# Mutating an antibody Fv against YcnE

Target, the putative monooxygenase YcnE: MIKIVAKNTVKEGKKEELLLLIKELVDKSRAEEGNISYDLCEDINDSNVLTFIEEWKDQDAIDKHNATEHFTRLVPKIGALTIAEGSEIRLYTKVL

Starting Fv, numbered sequentially along each chain: VH: EVQLVESGGGLVKPGGSLKLSCTASGFPFDLFRMSWVRQTPEKRLEWVAFIRSSGSETYYPDTVKGRFTISRDNAENTLYLQMSSLKSEDTAIYYCARGFLSALEYWGLGTTLTVSS VL: DIQMTQSPSSLSASLGGRVTITCKASQDVLLFVAWYQHKPGKGPRLLIHYIRYRAPGIPSRFSGSGSGRDYSFSISNLEPEDVATYYCLQGRGGMSFGAGTKLELK

Co-folded model of the target and the binder:
Amino acid sequence: MIKIVAKNTVKEGKKEELLLLIKELVDKSRAEEGNISYDLCEDINDSNVLTFIEEWKDQDAIDKHNATEHFTRLVPKIGALTIAEGSEIRLYTKVL
Amino acid sequence: EVQLVESGGGLVKPGGSLKLSCTASGFPFDLFRMSWVRQTPEKRLEWVAFIRSSGSETYYPDTVKGRFTISRDNAENTLYLQMSSLKSEDTAIYYCARGFLSALEYWGLGTTLTVSS
Amino acid sequence: DIQMTQSPSSLSASLGGRVTITCKASQDVLLFVAWYQHKPGKGPRLLIHYIRYRAPGIPSRFSGSGSGRDYSFSISNLEPEDVATYYCLQGRGGMSFGAGTKLELK
Repeated sequence: MIKIVAKNTVKEGKKEELLLLIKELVDKSRAEEGNISYDLCEDINDSNVLTFIEEWKDQDAIDKHNATEHFTRLVPKIGALTIAEGSEIRLYTKVL
Repeated sequence: EVQLVESGGGLVKPGGSLKLSCTASGFPFDLFRMSWVRQTPEKRLEWVAFIRSSGSETYYPDTVKGRFTISRDNAENTLYLQMSSLKSEDTAIYYCARGFLSALEYWGLGTTLTVSS
Repeated sequence: DIQMTQSPSSLSASLGGRVTITCKASQDVLLFVAWYQHKPGKGPRLLIHYIRYRAPGIPSRFSGSGSGRDYSFSISNLEPEDVATYYCLQGRGGMSFGAGTKLELK
């Protein structure tokens, strides 16, 4: 199991538009065979900081996810509504 | 402390064969796809092979297809590159690298292959 | 095969300055662009992946941008340790690297 934590900050005035795109991405990603979980979380202290918390079977599942129609269509559009400052992606494996 | 340690490089005559190894530690090797990338004497970086985490699929550019075979032993945390029909243009530093979101995050220090008469 | 055309092949710039390196892909590579720093005697170091996301531990003076076929990488506030060769990578179809940009300080 690989966990992905992808922190993003939405551009001012773009949150409603961003959440519509993300809802479709979440729904379709959860339907992928190798997906264990796929959530968008909001920072408790900053409602403009939106973080994907994902769990995948392995790297191969992530590679398949990156090649999907929903990923290749939606993720560039989502990226255009976020700012580069503070953006971060980290991968984790379970130890406990 | 992710570590990737390549070995098995050396001097080989044209037409010869050599097997490279890469020992991995500090991460669950069987979760990650792995790659071999080489740096030519001209300082170009060239992808050579990659293998999915399970070992189920392998991929090669045309320049080495049919001559090189990537494999892995997930029980021993080891990646291999079997090279045959070696040519002088295969002379390079060969790096083992771990996949990361369609990129290569961790690279070893490399092992040198020289193909020369 | 997707080709990455990287320019310039070499750069010379002053400490504290800013440089920009570009890569043009032969096809749309979507998000699958990364940038590497390579110094002699070491393995390449991932600086940026997915166009603009810095790898862990990479300072904010490194940045990336682009879309479609046109991608840029910049270093601001140049420091002596930035002397290296830089490569772009596309990861959409196979993997292919730009030819590299050698950065030197004046």

All structures and effects on binding described here were computed, not measured.

## Variant 1

Heavy-chain p.Pro28Gly and p.Ser54Pro, with light-chain p.Leu30Ile and p.Tyr50Arg, left predicted binding about the same as in the starting design. Gly28 lost proline's packing on target Thr93, while Ile30 still met target Thr72. Arg50 gave up tyrosine's hydrogen bond to target Asn66. The contacts did not explain why these losses cost so little, and the starting design was kept.

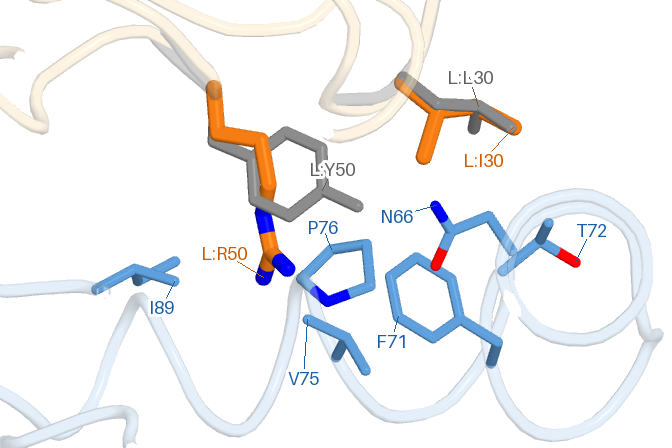
Light-chain p.Tyr50Arg and p.Leu30Ile (old side chains gray, new orange) near target Asn66, Thr72 and Ile89 (blue). In every panel, a dashed line is a polar contact in that particular model; only those that persist from model to model count as bonds in the text.

## Variant 2

Light-chain p.Leu30Val and p.Leu31Val, in CDR-L1, were predicted to strengthen binding. Val31 retained the contacts with target Phe71, Val75 and Pro76, and Val30 added Pro76 to its contact with target Thr72. Shorter, branched side chains may have fitted this largely nonpolar helical surface more snugly. The pair was carried forward.

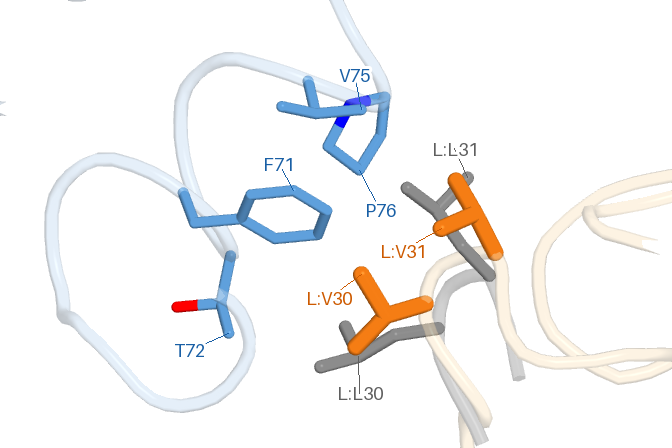
Light-chain p.Leu30Val and p.Leu31Val beside target Phe71, Thr72, Val75 and Pro76.

## Variant 3

Heavy-chain p.Phe100Tyr, in CDR-H3, outperformed the best design so far in silico and was retained. Both rings lay against Leu91 on a target strand. The added hydroxyl had no evident partner, so the contacts left the gain unexplained.

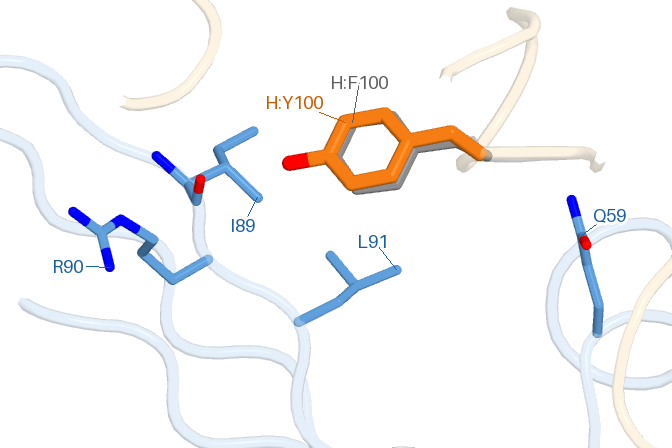
Heavy-chain p.Phe100Tyr near target Ile89 and Leu91.

## Variant 4

With heavy-chain p.Leu31Met, p.Arg33His and p.Ser54Glu and light-chain p.Pro56Glu, predicted binding was much weaker. Met31 lost leucine's backbone hydrogen bond to target Gln59, and His33 reduced a salt bridge with target Asp63 to a hydrogen bond. Glu56 only grazed target Arg90, where proline had packed. Any of these losses could have contributed.

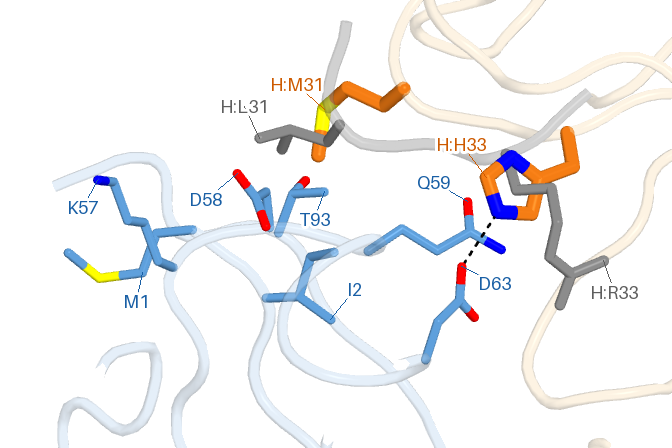
Heavy-chain p.Leu31Met and p.Arg33His with target Ile2, Gln59 and Asp63.

## Variant 5

Heavy-chain p.Ser53Ile and light-chain p.Tyr50Phe were computed to be roughly neutral and were not kept. Ile53 traded hydrogen bonds to target Asp60 for packing on Asp58 and Asp60. Phe50, lacking the hydroxyl that bonded to target Asn66, rested on target Phe71 and Ile89. New packing may have offset the lost polar contacts.

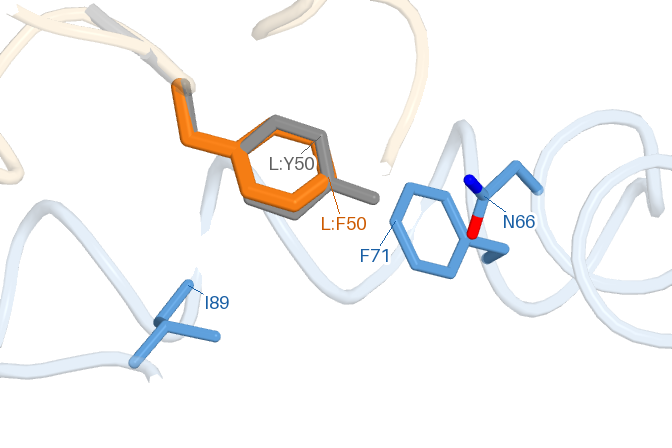
Light-chain p.Tyr50Phe among target Asn66, Phe71 and Ile89.

## Variant 6

Heavy-chain p.Leu31Thr, p.Arg52His and p.Leu101Tyr, with light-chain p.His49Phe, were predicted to destabilize the complex. Thr31 lost the packing on target Ile2 and Asp58, and His52 the salt bridge to target Asp63. Tyr101 reached target Ile4 and Ile62 but lost a backbone hydrogen bond to Gln59. Framework Phe49, like histidine, touched target Ile89. Wider packing in one place evidently did not offset the other changes.

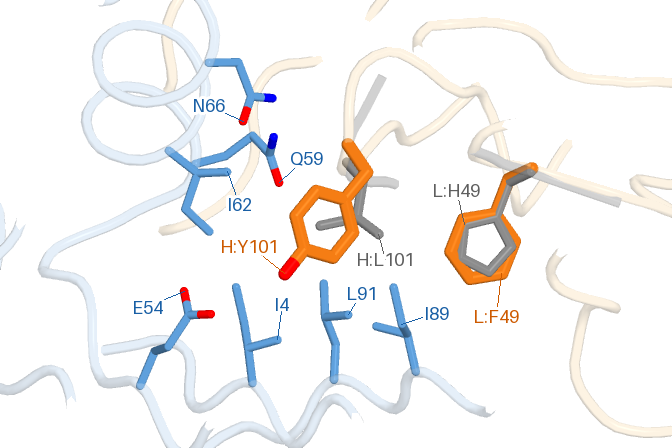
Heavy-chain p.Leu101Tyr and light-chain p.His49Phe near target Ile4, Ile62, Ile89 and Leu91.

## Variant 7

Heavy-chain p.Arg52Glu, p.Ser56Asp and p.Glu105Ala, with light-chain p.Ala55Ile, were computed to be favorable, and all four were carried forward. Glu52, in CDR-H2, gave up the salt bridge to target Asp63 and placed a negative charge near target Asp60, normally a penalty. The other three positions made no stable target contact before or after. Light-chain Arg52 gained a hydrogen bond to target Ser87, but the contacts did not clearly account for the improvement.

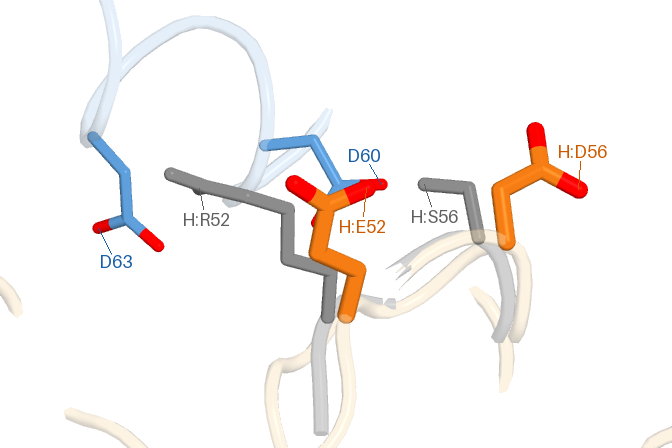
Heavy-chain p.Arg52Glu and p.Ser56Asp with target Asp60 and Asp63.

## Variant 8

Heavy-chain p.Leu31Ser, p.Phe32Ile and p.Gly99Ala, with light-chain p.Val30Asp, greatly underperformed the best design so far in silico. The complex could not be modelled reliably. Leu31 and Phe32 had covered target Ile2, and Val30 had met target Thr72 and Pro76, so disturbing two nonpolar patches at once was a plausible cause.

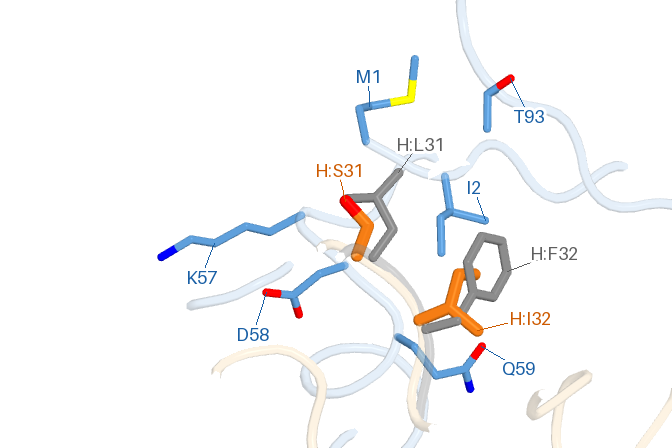
Heavy-chain p.Leu31Ser and p.Phe32Ile near target Ile2, Asp58 and Thr93.

## Variant 9

Predicted binding was weaker with heavy-chain p.Glu52Arg and light-chain p.Val30Leu, p.Val31Leu and p.Tyr53Phe. The restored arginine formed salt bridges with target Asp60 and Asp63, but neighboring heavy-chain Ser54 lost its hydrogen bonds to Asp60. Neither leucine touched target Pro76, consistent with valine fitting better, and Phe53 could not hydrogen-bond to target Asn8.

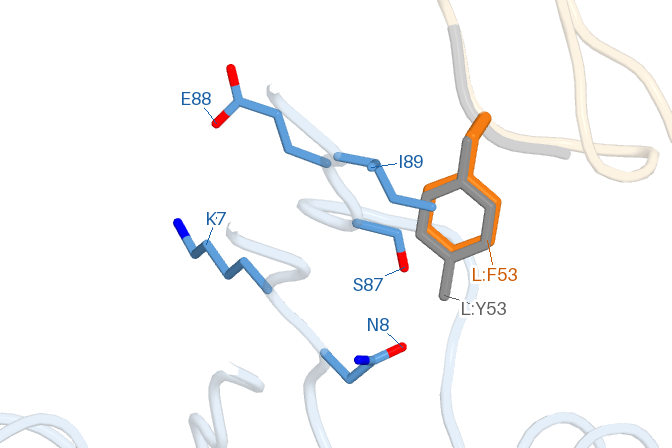
Light-chain p.Tyr53Phe beside target Asn8, Ser87, Glu88 and Ile89.

## Variant 10

Heavy-chain p.Arg33Ser, p.Ser53Asn, p.Tyr100Phe and p.Leu101Glu were predicted to weaken binding sharply. Ser33 lost the salt bridge to target Asp63, and Glu101 no longer packed on target Leu91, a poor neighbor for a carboxylate. Asn53 bonded to target Asp58 and the Asp60 backbone, while Phe100 added target Ile89, apparently without compensating.

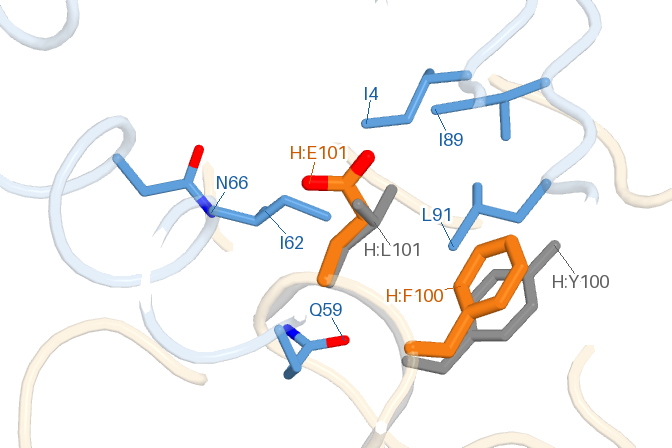
Heavy-chain p.Leu101Glu and p.Tyr100Phe near target Gln59, Ile89 and Leu91.

## Variant 11

Heavy-chain p.Ser53Tyr and p.Ser54Thr, with light-chain p.Arg52Lys and p.Tyr53Asn, were computed to be highly unfavorable. No dependable binding mode emerged. The serines had hydrogen-bonded to target Asp60, Arg52 to the target loop containing Thr82 and Ser87, and Tyr53 to target Asn8. Altering CDR-H2 and CDR-L2 together may have removed too much support.

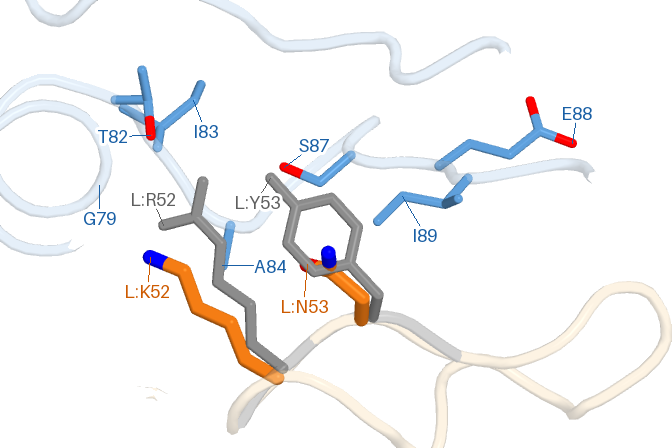
Light-chain p.Arg52Lys and p.Tyr53Asn, overlaid on the earlier design's pose, near target Thr82, Ser87 and Ile89.

## Variant 12

Heavy-chain p.Ser53Thr made little difference to predicted binding and was not adopted. Threonine preserved serine's hydrogen bonds to target Asp60 and added packing on Asp58 and Asp60. Heavy-chain Ser54 lost its own bonds to that aspartate, perhaps cancelling any gain.

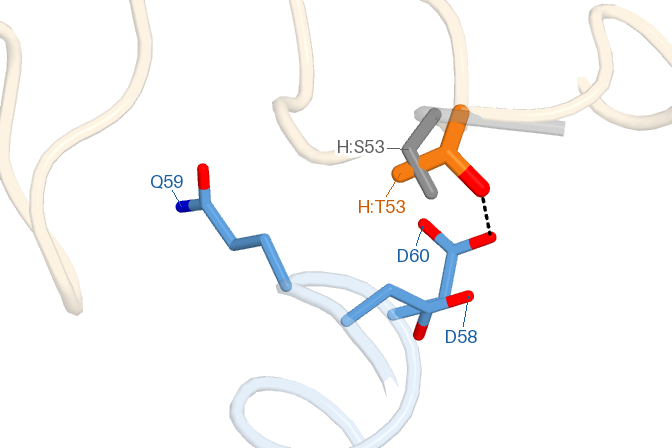
Heavy-chain p.Ser53Thr beside target Asp58 and Asp60.

## Variant 13

Heavy-chain p.Phe32Lys, in CDR-H1, was predicted to destabilize the complex severely. The ring had lain against target Ile2 and Thr93, whereas the flexible, charged lysine found no lasting contact. Heavy-chain Pro28 and Leu31 also lost their packing, suggesting that phenylalanine organized this whole patch.

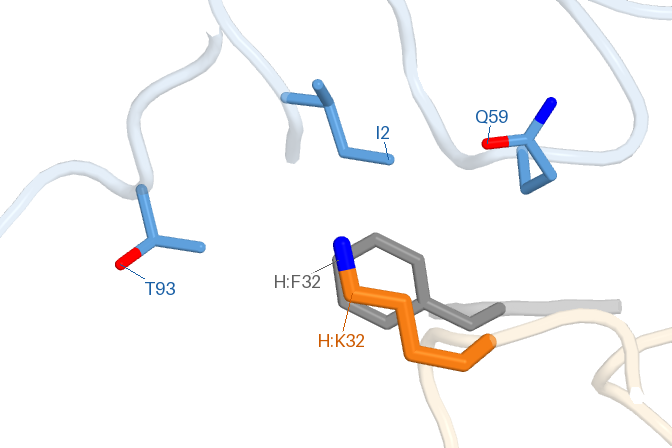
Heavy-chain p.Phe32Lys near target Ile2 and Thr93.

## Variant 14

Predicted binding was essentially unchanged by heavy-chain p.Ser54Gly, and serine stayed. Glycine lost both the backbone and side-chain hydrogen bonds to target Asp60. These bonds probably contributed little, as is common when water can replace a polar partner.

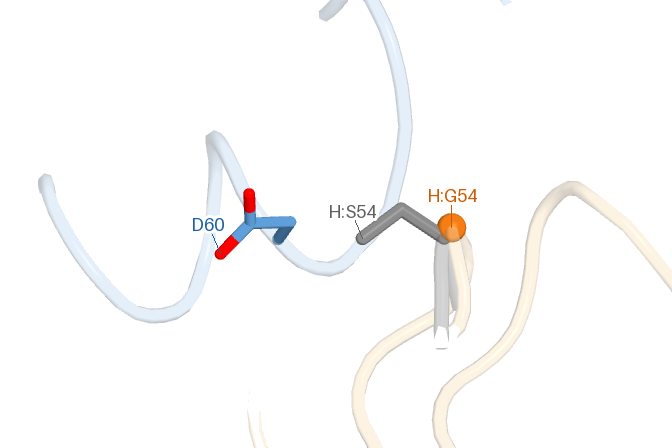
Heavy-chain p.Ser54Gly beside target Asp60.

## Variant 15

Heavy-chain p.Leu31Arg, with light-chain p.Phe32Trp, p.Tyr53Leu and p.Pro56Tyr, gave far weaker predicted binding. Arg31 left target Ile2 and Asp58 for Met1, and Leu53 lost target Asn8 and Glu88. Trp32 added target Thr72, and Tyr56 gained hydrogen bonds to target Ile89 and Arg90. The new contacts apparently could not replace the old ones.

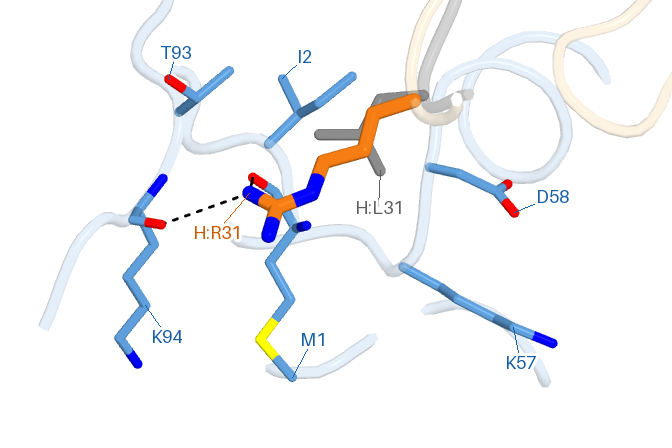
Heavy-chain p.Leu31Arg near target Met1, Ile2 and Asp58.

## Variant 16

Light-chain p.Arg52Trp performed about as well in silico as the best design so far, which was kept. Arginine had hydrogen-bonded to target Thr82, Ser87 and the Ile83 backbone, whereas tryptophan lay across Thr82, Ile83 and Ala84. This target loop seemed to accept either polar bonding or broad packing.

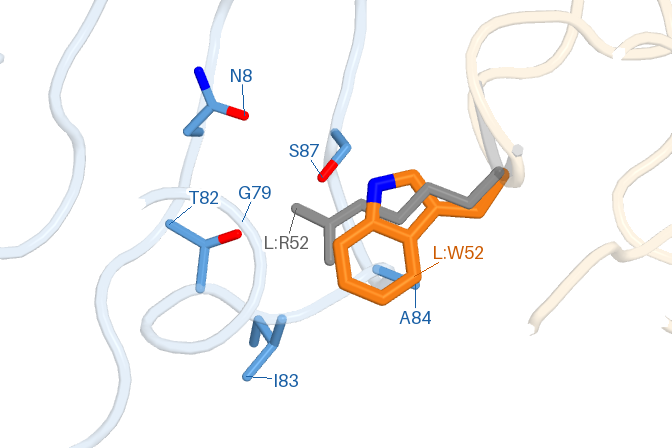
Light-chain p.Arg52Trp against target Thr82, Ile83, Ala84 and Ser87.

## Variant 17

Heavy-chain p.Leu31Phe and p.Ser53His, with light-chain p.Val30Thr and p.Tyr50Arg, were predicted to weaken binding greatly. Phe31 touched only target Met1, abandoning Ile2, Asp58 and Gln59, although His53 bonded to target Asp58 and Asp60. Thr30 lost target Pro76, and Arg50 lost target Asn66 and Ile89. Because Arg50 had been tolerated in variant 1, it was probably not the sole cause.

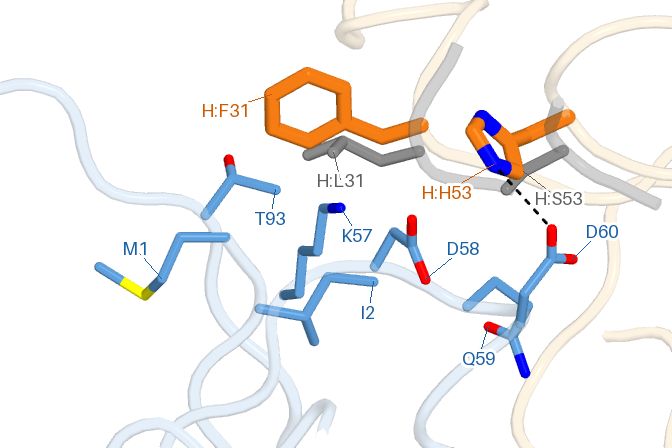
Heavy-chain p.Leu31Phe and p.Ser53His near target Met1, Ile2, Asp58 and Asp60.

## The final design

Variant 7 was the best overall, with a confidently modelled interface and much stronger predicted binding than the starting design. It carried heavy-chain p.Arg52Glu, p.Ser56Asp, p.Phe100Tyr and p.Glu105Ala and light-chain p.Leu30Val, p.Leu31Val and p.Ala55Ile.

Final sequence: VH: EVQLVESGGGLVKPGGSLKLSCTASGFPFDLFRMSWVRQTPEKRLEWVAFIESSGDETYYPDTVKGRFTISRDNAENTLYLQMSSLKSEDTAIYYCARGYLSALAYWGLGTTLTVSS VL: DIQMTQSPSSLSASLGGRVTITCKASQDVVVFVAWYQHKPGKGPRLLIHYIRYRIPGIPSRFSGSGSGRDYSFSISNLEPEDVATYYCLQGRGGMSFGAGTKLELK

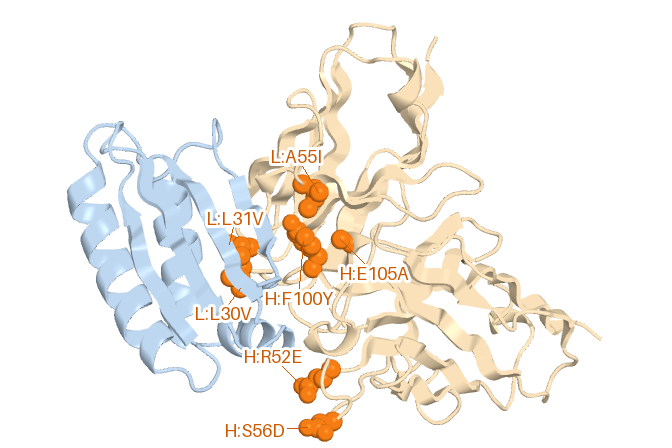
The final complex, with the target pale blue, the binder pale orange and side chains differing from the start as orange spheres.

## What the predictions favored against YcnE

The predictions favored well-fitted nonpolar side chains on three target patches: heavy-chain Phe32 and Leu31 at Ile2, heavy-chain Tyr100 and Leu101 at Leu91, and light-chain Val30 and Val31 on the helical surface from Phe71 to Pro76. Only the Phe32 and Tyr100 preferences were isolated by single mutations.

Among polar contacts, they favored keeping heavy-chain Arg33 paired with target Asp63 and light-chain Tyr53 bonded to target Asn8. Every variant replacing either residue, or heavy-chain Leu31 or Leu101, fared worse, though always with other mutations present. Heavy-chain positions 53 and 54 and light-chain positions 50 and 52 were more permissive.

The changes to avoid were charged residues on the nonpolar patches, most clearly lysine at heavy-chain position 32, and trading established packing for extra contacts elsewhere. Charge pairing alone was an unreliable guide, since the best design placed heavy-chain Glu52 beside target Asp60.